# Editing a nanobody against a Flavobacterium DUF2004 protein

The surface covered by this nanobody combined a helical face, a stretch of strand and nearby loops, with hydrophobic side chains lying among charged ones. It belonged to a DUF2004 domain-containing protein from Flavobacterium.

Target sequence: MHKTTFLFFWLLLQVQAQSGLPLVKGFEKADFTHPDQQEYQRSWVVNQRSIVLDIYFDNPQTNAEELQQINAFIAQIDTWDNQFCQQFKTDIQSGTKNMVRDYFEFHSELINGKSDQFLKMTRLKRIGIFPNSPEYYAVFDYSLDPEQTDYLLVITVDKNGKILSITIES

Starting nanobody: QVQLVETGGGLVQPGGSLKLSCAASGSLASLLIVGWYRQAPGKQRELVATMFGDKVIRSEDSVKGRFTISRDNAKNTVYLQMNSLKPEDTAVYYCNAYEFRGGYREYWGQGTQVTVSS

Folding the sequences together gives this model.
Amino acid sequence: MHKTTFLFFWLLLQVQAQSGLPLVKGFEKADFTHPDQQEYQRSWVVNQRSIVLDIYFDNPQTNAEELQQINAFIAQIDTWDNQFCQQFKTDIQSGTKNMVRDYFEFHSELINGKSDQFLKMTRLKRIGIFPNSPEYYAVFDYSLDPEQTDYLLVITVDKNGKILSITIES
Amino acid sequence: QVQLVETGGGLVQPGGSLKLSCAASGSLASLLIVGWYRQAPGKQRELVATMFGDKVIRSEDSVKGRFTISRDNAKNTVYLQMNSLKPEDTAVYYCNAYEFRGGYREYWGQGTQVTVSS
Repeated sequence: MHKTTFLFFWLLLQVQAQSGLPLVKGFEKADFTHPDQQEYQRSWVVNQRSIVLDIYFDNPQTNAEELQQINAFIAQIDTWDNQFCQQFKTDIQSGTKNMVRDYFEFHSELINGKSDQFLKMTRLKRIGIFPNSPEYYAVFDYSLDPEQTDYLLVITVDKNGKILSITIES
Repeated sequence: QVQLVETGGGLVQPGGSLKLSCAASGSLASLLIVGWYRQAPGKQRELVATMFGDKVIRSEDSVKGRFTISRDNAKNTVYLQMNSLKPEDTAVYYCNAYEFRGGYREYWGQGTQVTVSS
């Protein structure tokens, strides 16, 4: 049974205190009840694996349009995780400089030098969302599972999930 | 802001050797990933060799056994030793680095010409 639609999402925002229907898997306005708190954290399931989902506000006041954009972004995360993992496969095979191949080669001992083993072990660990940032919207932190490295493979995206950069962080 | 400056290019006969240097204006130790790339006329810029920390993580197959990348953090310099040079090695050689501290940054040098010709 489908619990929400875009039409019901608009209606639910108008009468939110009275509705028992969930809008979308995501954050609601009530989740942002601490006026001094800029970071909001939740466990989230992406492609059948638990991750950390963080939202970082410059100003902890949110409005309905901002919340709707956050939840629209979150609804696409499974798809983007799949696409980014396909990007990793492509980048490992590329002849040009890229951070994915550098990350792969640096960890070659952990993965016996095999790209299929790398793709199996590389897992999304955390997403940070920055609704107020003018430069980017979110970061996706990938690492190896089981965790045996201090280095993250980080994908920075815009609000539509377009890759802005892929970097190695620690 | 880091600047990278390549030196050591020039004209050399086939079978000869050259050593390229890349001087960094800041601390090389903060540049975790360093590398050499080359671009021949009409071609895309291609990897030659890359280091992550003190570990060589890649060398292009056509240069393995002939070219060696190294770094000296005390001198803030990255090197490329090129031996047994062939005409096919003729290209502009570029130094590249990534800095992690204070966010990521990518730096490229202006390049140095290597010409292998009889």

All structures and binding outcomes described here were computed predictions, not laboratory measurements. Numbering runs sequentially along each chain rather than following an antibody scheme.

The target's helical face presented M99, R101, D102, E105 and F106, the strand T167, I168 and E169, and the loops K97 and Y151. The nanobody met them mainly with its three binding loops, CDR1, CDR2 and CDR3. Each step was compared with the parent sequence, the best design up to that point.

## Step 1: F100M

F100M, in CDR3, ranked higher and became the parent sequence. Phenylalanine had rested against the target's I168; methionine kept that contact and also reached E169 and S170, although binder I33 lost touch with target M99. A flexible side chain may have followed the strand better than a rigid ring.

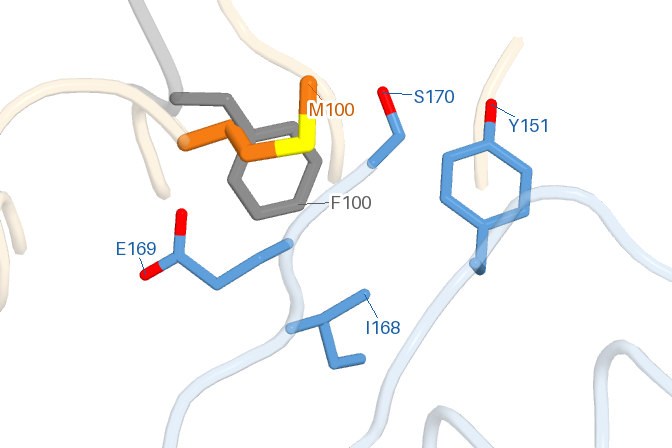
F100M beside target Y151, I168, E169 and S170, with the old side chain gray, the new one orange and the target's residues blue. These views use one predicted model apiece and draw its polar contacts as dashes; the text goes by what most predictions agree on, which may be fewer bonds.

## Step 2: F52Y + Y104H

The calculation strongly disfavored F52Y + Y104H. In CDR2, F52 had nestled against the target's hydrophobic F106, Y151 and I168, while Y104 in CDR3 lay against target T167. Both replacements were more polar, but the variant had no reliable binding geometry to show which mattered.

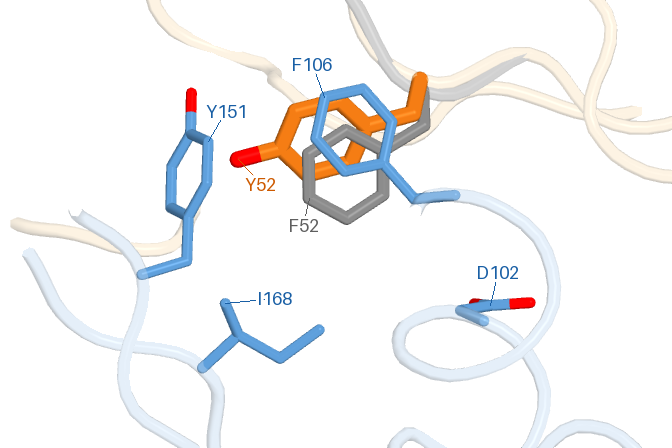
F52Y laid onto the parent's pose, with target D102, F106, Y151 and I168.

## Step 3: F52Y + I57P

F52Y + I57P ranked far lower, and its placement was uncertain. I57, also in CDR2, had covered D102, E105 and F106 on the target helix. Proline could have distorted the binder's backbone there, or the tyrosine hydroxyl could have suited the hydrophobic cluster poorly.

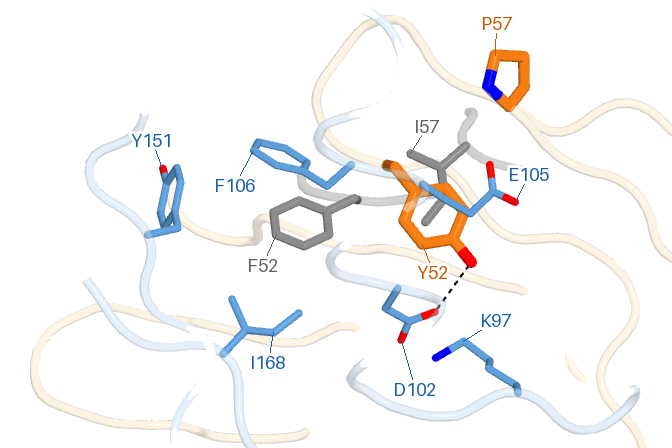
F52Y + I57P near target K97, D102, E105, F106, Y151 and I168.

## Step 4: F52S

On its own, F52S was heavily disfavored and gave no dependable model of the complex. Small, polar serine presumably could not span the target's F106, Y151 and I168 as the ring had.

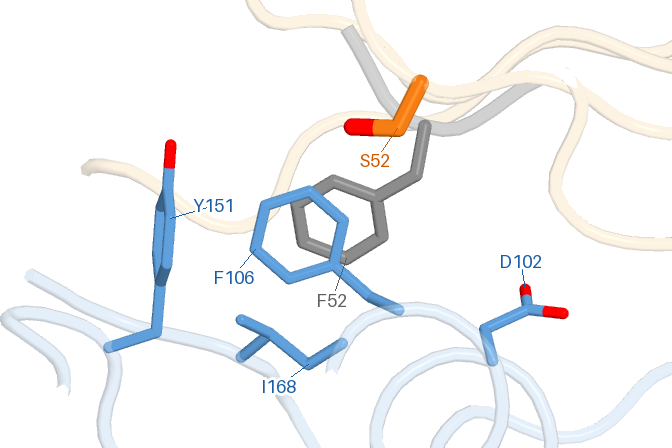
F52S placed on the parent's pose, among target D102, F106, Y151 and I168.

## Step 5: Y98W

Y98W, in CDR3, ranked lower. The parent's tyrosine touched target M99, and tryptophan added K97. Binder I33 also regained target M99, while binder M100 lost target S170. These contacts did not explain the decline, but a larger ring evidently brought no predicted benefit.

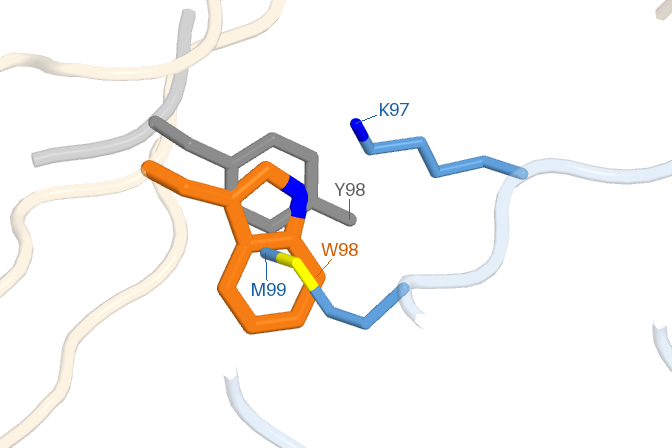
Y98W beside target K97 and M99.

## Step 6: F52M + I57R

With F52M + I57R, the design ranked far below the parent sequence and could not be positioned reliably. Methionine kept position 52 hydrophobic, whereas arginine put a charge where isoleucine had lain along the helix. The target's acidic D102 and E105 might have seemed inviting partners, but F106 and the positive R101 were also nearby.

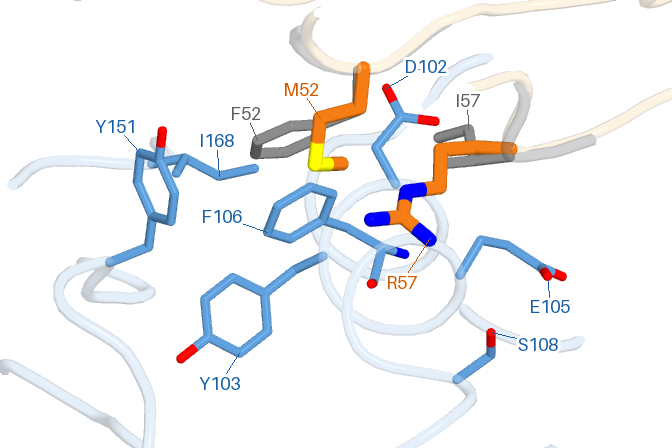
F52M + I57R overlaid on the parent's pose, with target D102, Y103, E105, F106, S108, Y151 and I168.

## Step 7: F52V + M100V

F52V + M100V also ranked far lower, with no trustworthy pose. Both original side chains had touched the target's I168. Valine is hydrophobic but short, so reach may have been lost at either position.

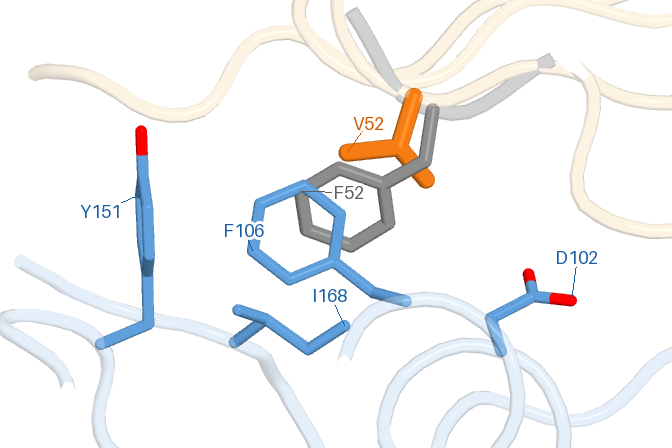
F52V near target D102, F106, Y151 and I168.

## Step 8: L32F + T50S

The calculation disfavored L32F + T50S and left the binding geometry unresolved. L32 in CDR1 had leaned on the target's Y151, where a ring might have fitted less well. T50 in CDR2 had no consistent target contact, but could have supported the loop.

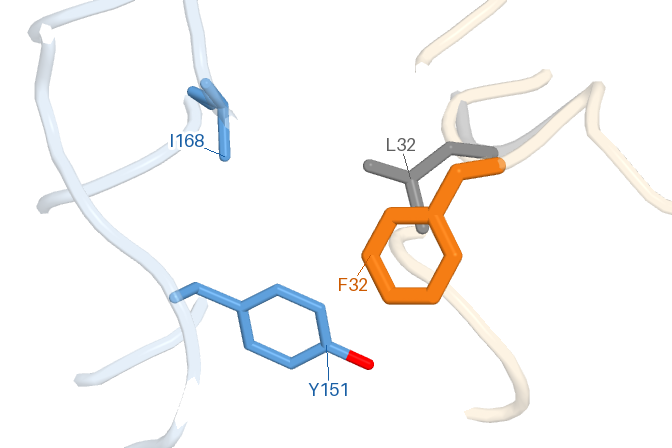
L32F beside target Y151 and I168.

## Step 9: Y98F

Y98F ranked lower and yielded no convincing pose. The edit removed only the hydroxyl from a ring that had touched target M99. That contact offered no clear explanation, though the polar tip may have been useful near the target's K97.

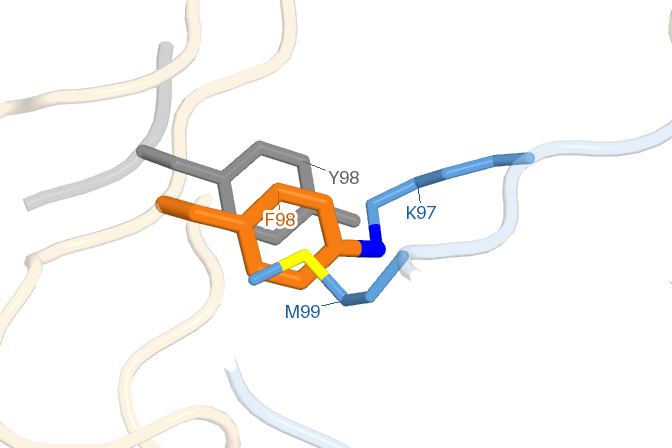
Y98F with target K97 and M99.

## Step 10: I57N + Y104H

I57N + Y104H was strongly disfavored, leaving the nanobody's placement in doubt. Asparagine offered less hydrophobic surface to the target's F106, and histidine put a smaller ring at the position facing T167. Y104H had now accompanied two large drops without being tested alone.

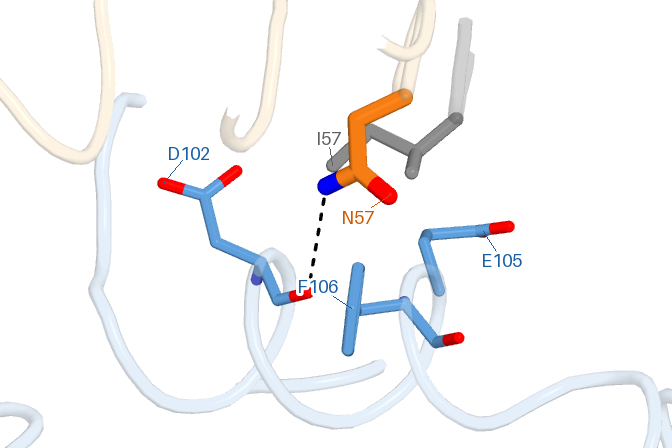
I57N near target D102, E105 and F106.

## Step 11: I33Q + F52W

I33Q + F52W ranked much lower, again without a secure pose. Glutamine replaced the CDR1 isoleucine that had touched target D102, and tryptophan enlarged the ring facing F106, Y151 and I168. Added polarity or crowding could have been responsible.

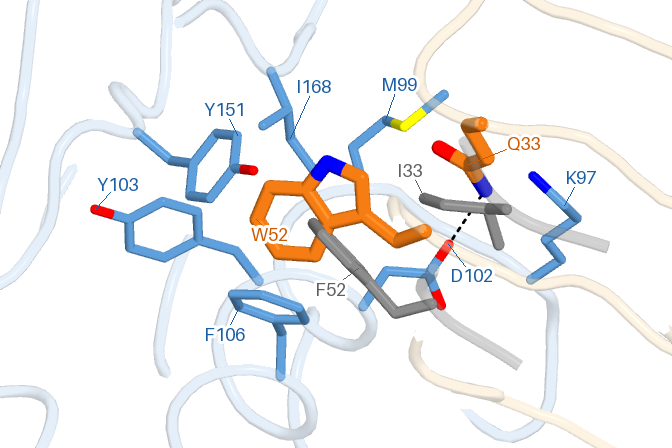
I33Q + F52W among target K97, M99, D102, Y103, F106, Y151 and I168.

## Step 12: G53A + Y98E

G53A + Y98E was favored by the calculation, and both edits entered the parent sequence. Glutamate gave up tyrosine's contact with target M99 and formed a salt bridge with K97, despite lying near the like-charged D102. In CDR2, alanine grazed target F106 and Y151, where glycine had made no lasting contact.

The surrounding interface shifted too. Binder L32 gained target I168, binder F52 gained D102, and binder M100 gained M99 while leaving E169 and S170. The nanobody's framework residue Y37 lost target K97. The salt bridge was a plausible contributor, but neither edit could be credited separately.

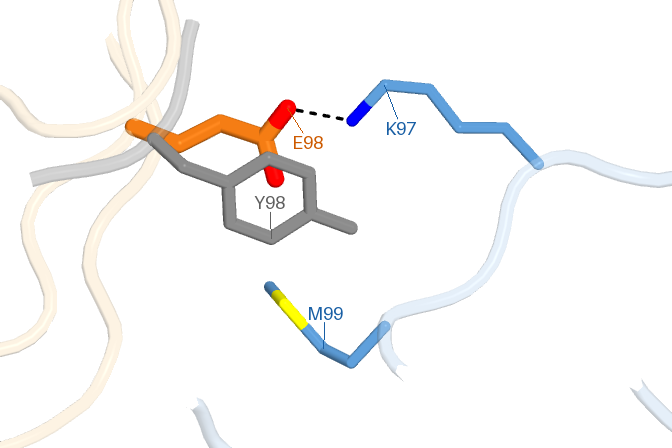
Y98E beside target K97 and M99.

## Step 13: I57Y + E98Y

I57Y + E98Y ranked far lower, and no pose could be trusted. Restoring tyrosine at position 98 removed the charge that had paired with target K97, while a bulky ring replaced isoleucine against the helix. Either could have hurt.

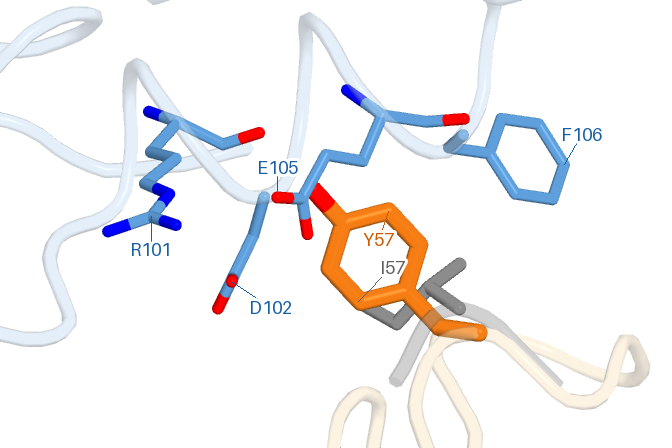
I57Y laid onto the parent's pose, with target R101, D102, E105 and F106.

## Step 14: I57Y + E98D

The calculation strongly disfavored I57Y + E98D as well, with an uncertain pose. Aspartate kept the negative charge but shortened its reach toward target K97. The shared I57Y was a reasonable suspect in both steps, although it was never isolated.

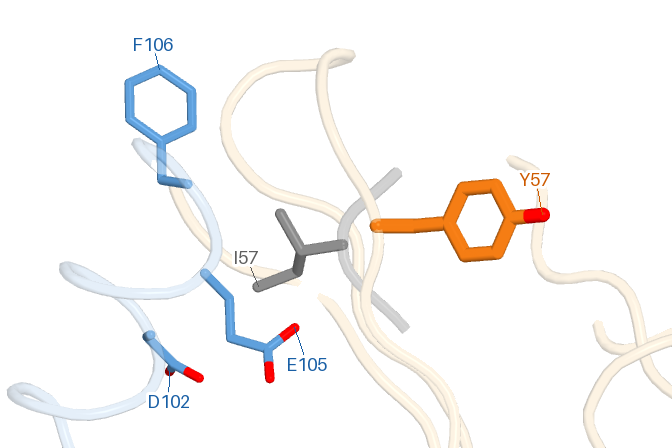
I57Y near target D102, E105 and F106.

## Step 15: F52M + A53S

F52M + A53S ranked higher and was carried forward. Methionine retained the ring's contacts with target F106, Y151 and I168 but released D102. Serine settled against F106, which alanine had only brushed along with Y151. The gain came even though binder R58 lost a salt bridge with target E105.

Position 52 therefore did not need an aromatic ring. In hindsight, I57R looked the likelier problem in step 6, although the parent sequence had changed in between.

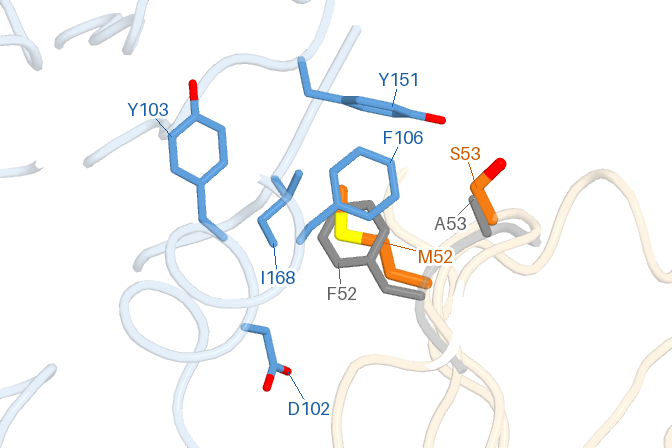
F52M + A53S among target D102, Y103, F106, Y151 and I168.

## Step 16: L32H

L32H alone was sharply disfavored and produced no reliable pose. Leucine had lain against the target's Y151 and I168, and a polar, flat imidazole probably matched that hydrophobic surface poorly.

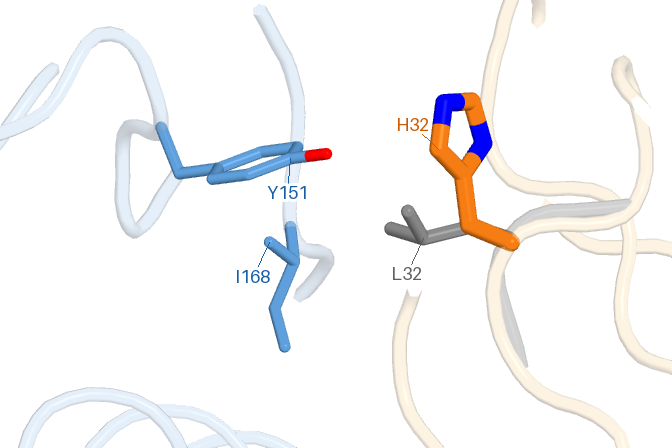
L32H placed on the parent's pose, beside target Y151 and I168.

## Step 17: M52R

M52R ranked far lower, with its placement unresolved. Arginine is long and flexible like methionine, but would have carried a charge in among the target's F106, Y151 and I168. The cost of burying it was a likely cause.

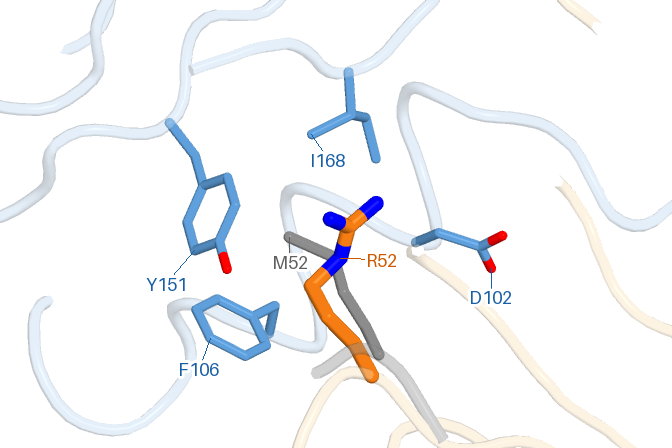
M52R overlaid on the parent's pose, with target D102, F106, Y151 and I168.

## The final design

The best design came from step 15 and differed from the start by F52M + G53S + Y98E + F100M. It ranked far higher than the starting nanobody, and its predicted interface was moderately confident.

Final sequence: QVQLVETGGGLVQPGGSLKLSCAASGSLASLLIVGWYRQAPGKQRELVATMMSDKVIRSEDSVKGRFTISRDNAKNTVYLQMNSLKPEDTAVYYCNAEEMRGGYREYWGQGTQVTVSS

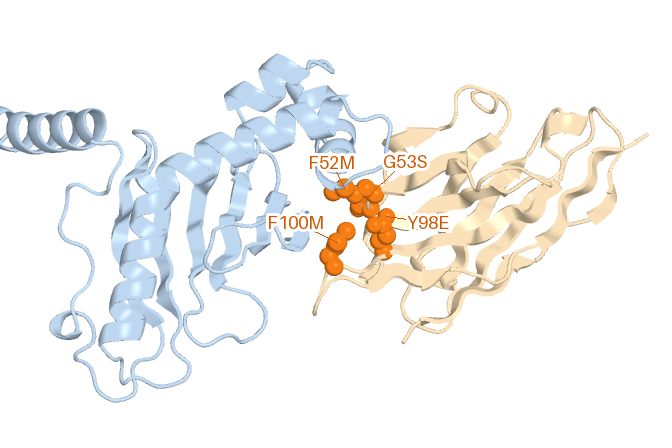
The whole final complex, with the target pale blue, the binder pale orange and the side chains that differ from the start as orange spheres.

## What this target wants from a binder

The predictions favored hydrophobic side chains of suitable size against the target's F106, Y151 and I168. At binder position 52, that meant methionine or phenylalanine; serine and arginine were disfavored alone, and tyrosine, valine and tryptophan in combinations. Leucine was preferred at 32, with a small residue at 53 beside target F106.

Along the target helix, the favored designs kept binder I33 against D102, I57 against D102, E105 and F106, and K55 hydrogen-bonded to the F106 backbone. Every variant that replaced I57 ranked far lower, though each carried a second edit.

In CDR3, the calculation favored methionine at 100, which ended beside target M99 and T167, with binder Y104 also against M99. Glutamate at 98, paired with target K97, belonged to the best designs, whereas tryptophan and phenylalanine ranked below tyrosine. Overall, the predictions favored keeping that charge pair and the close hydrophobic fit, while avoiding histidine at 32 and short or charged side chains at 52.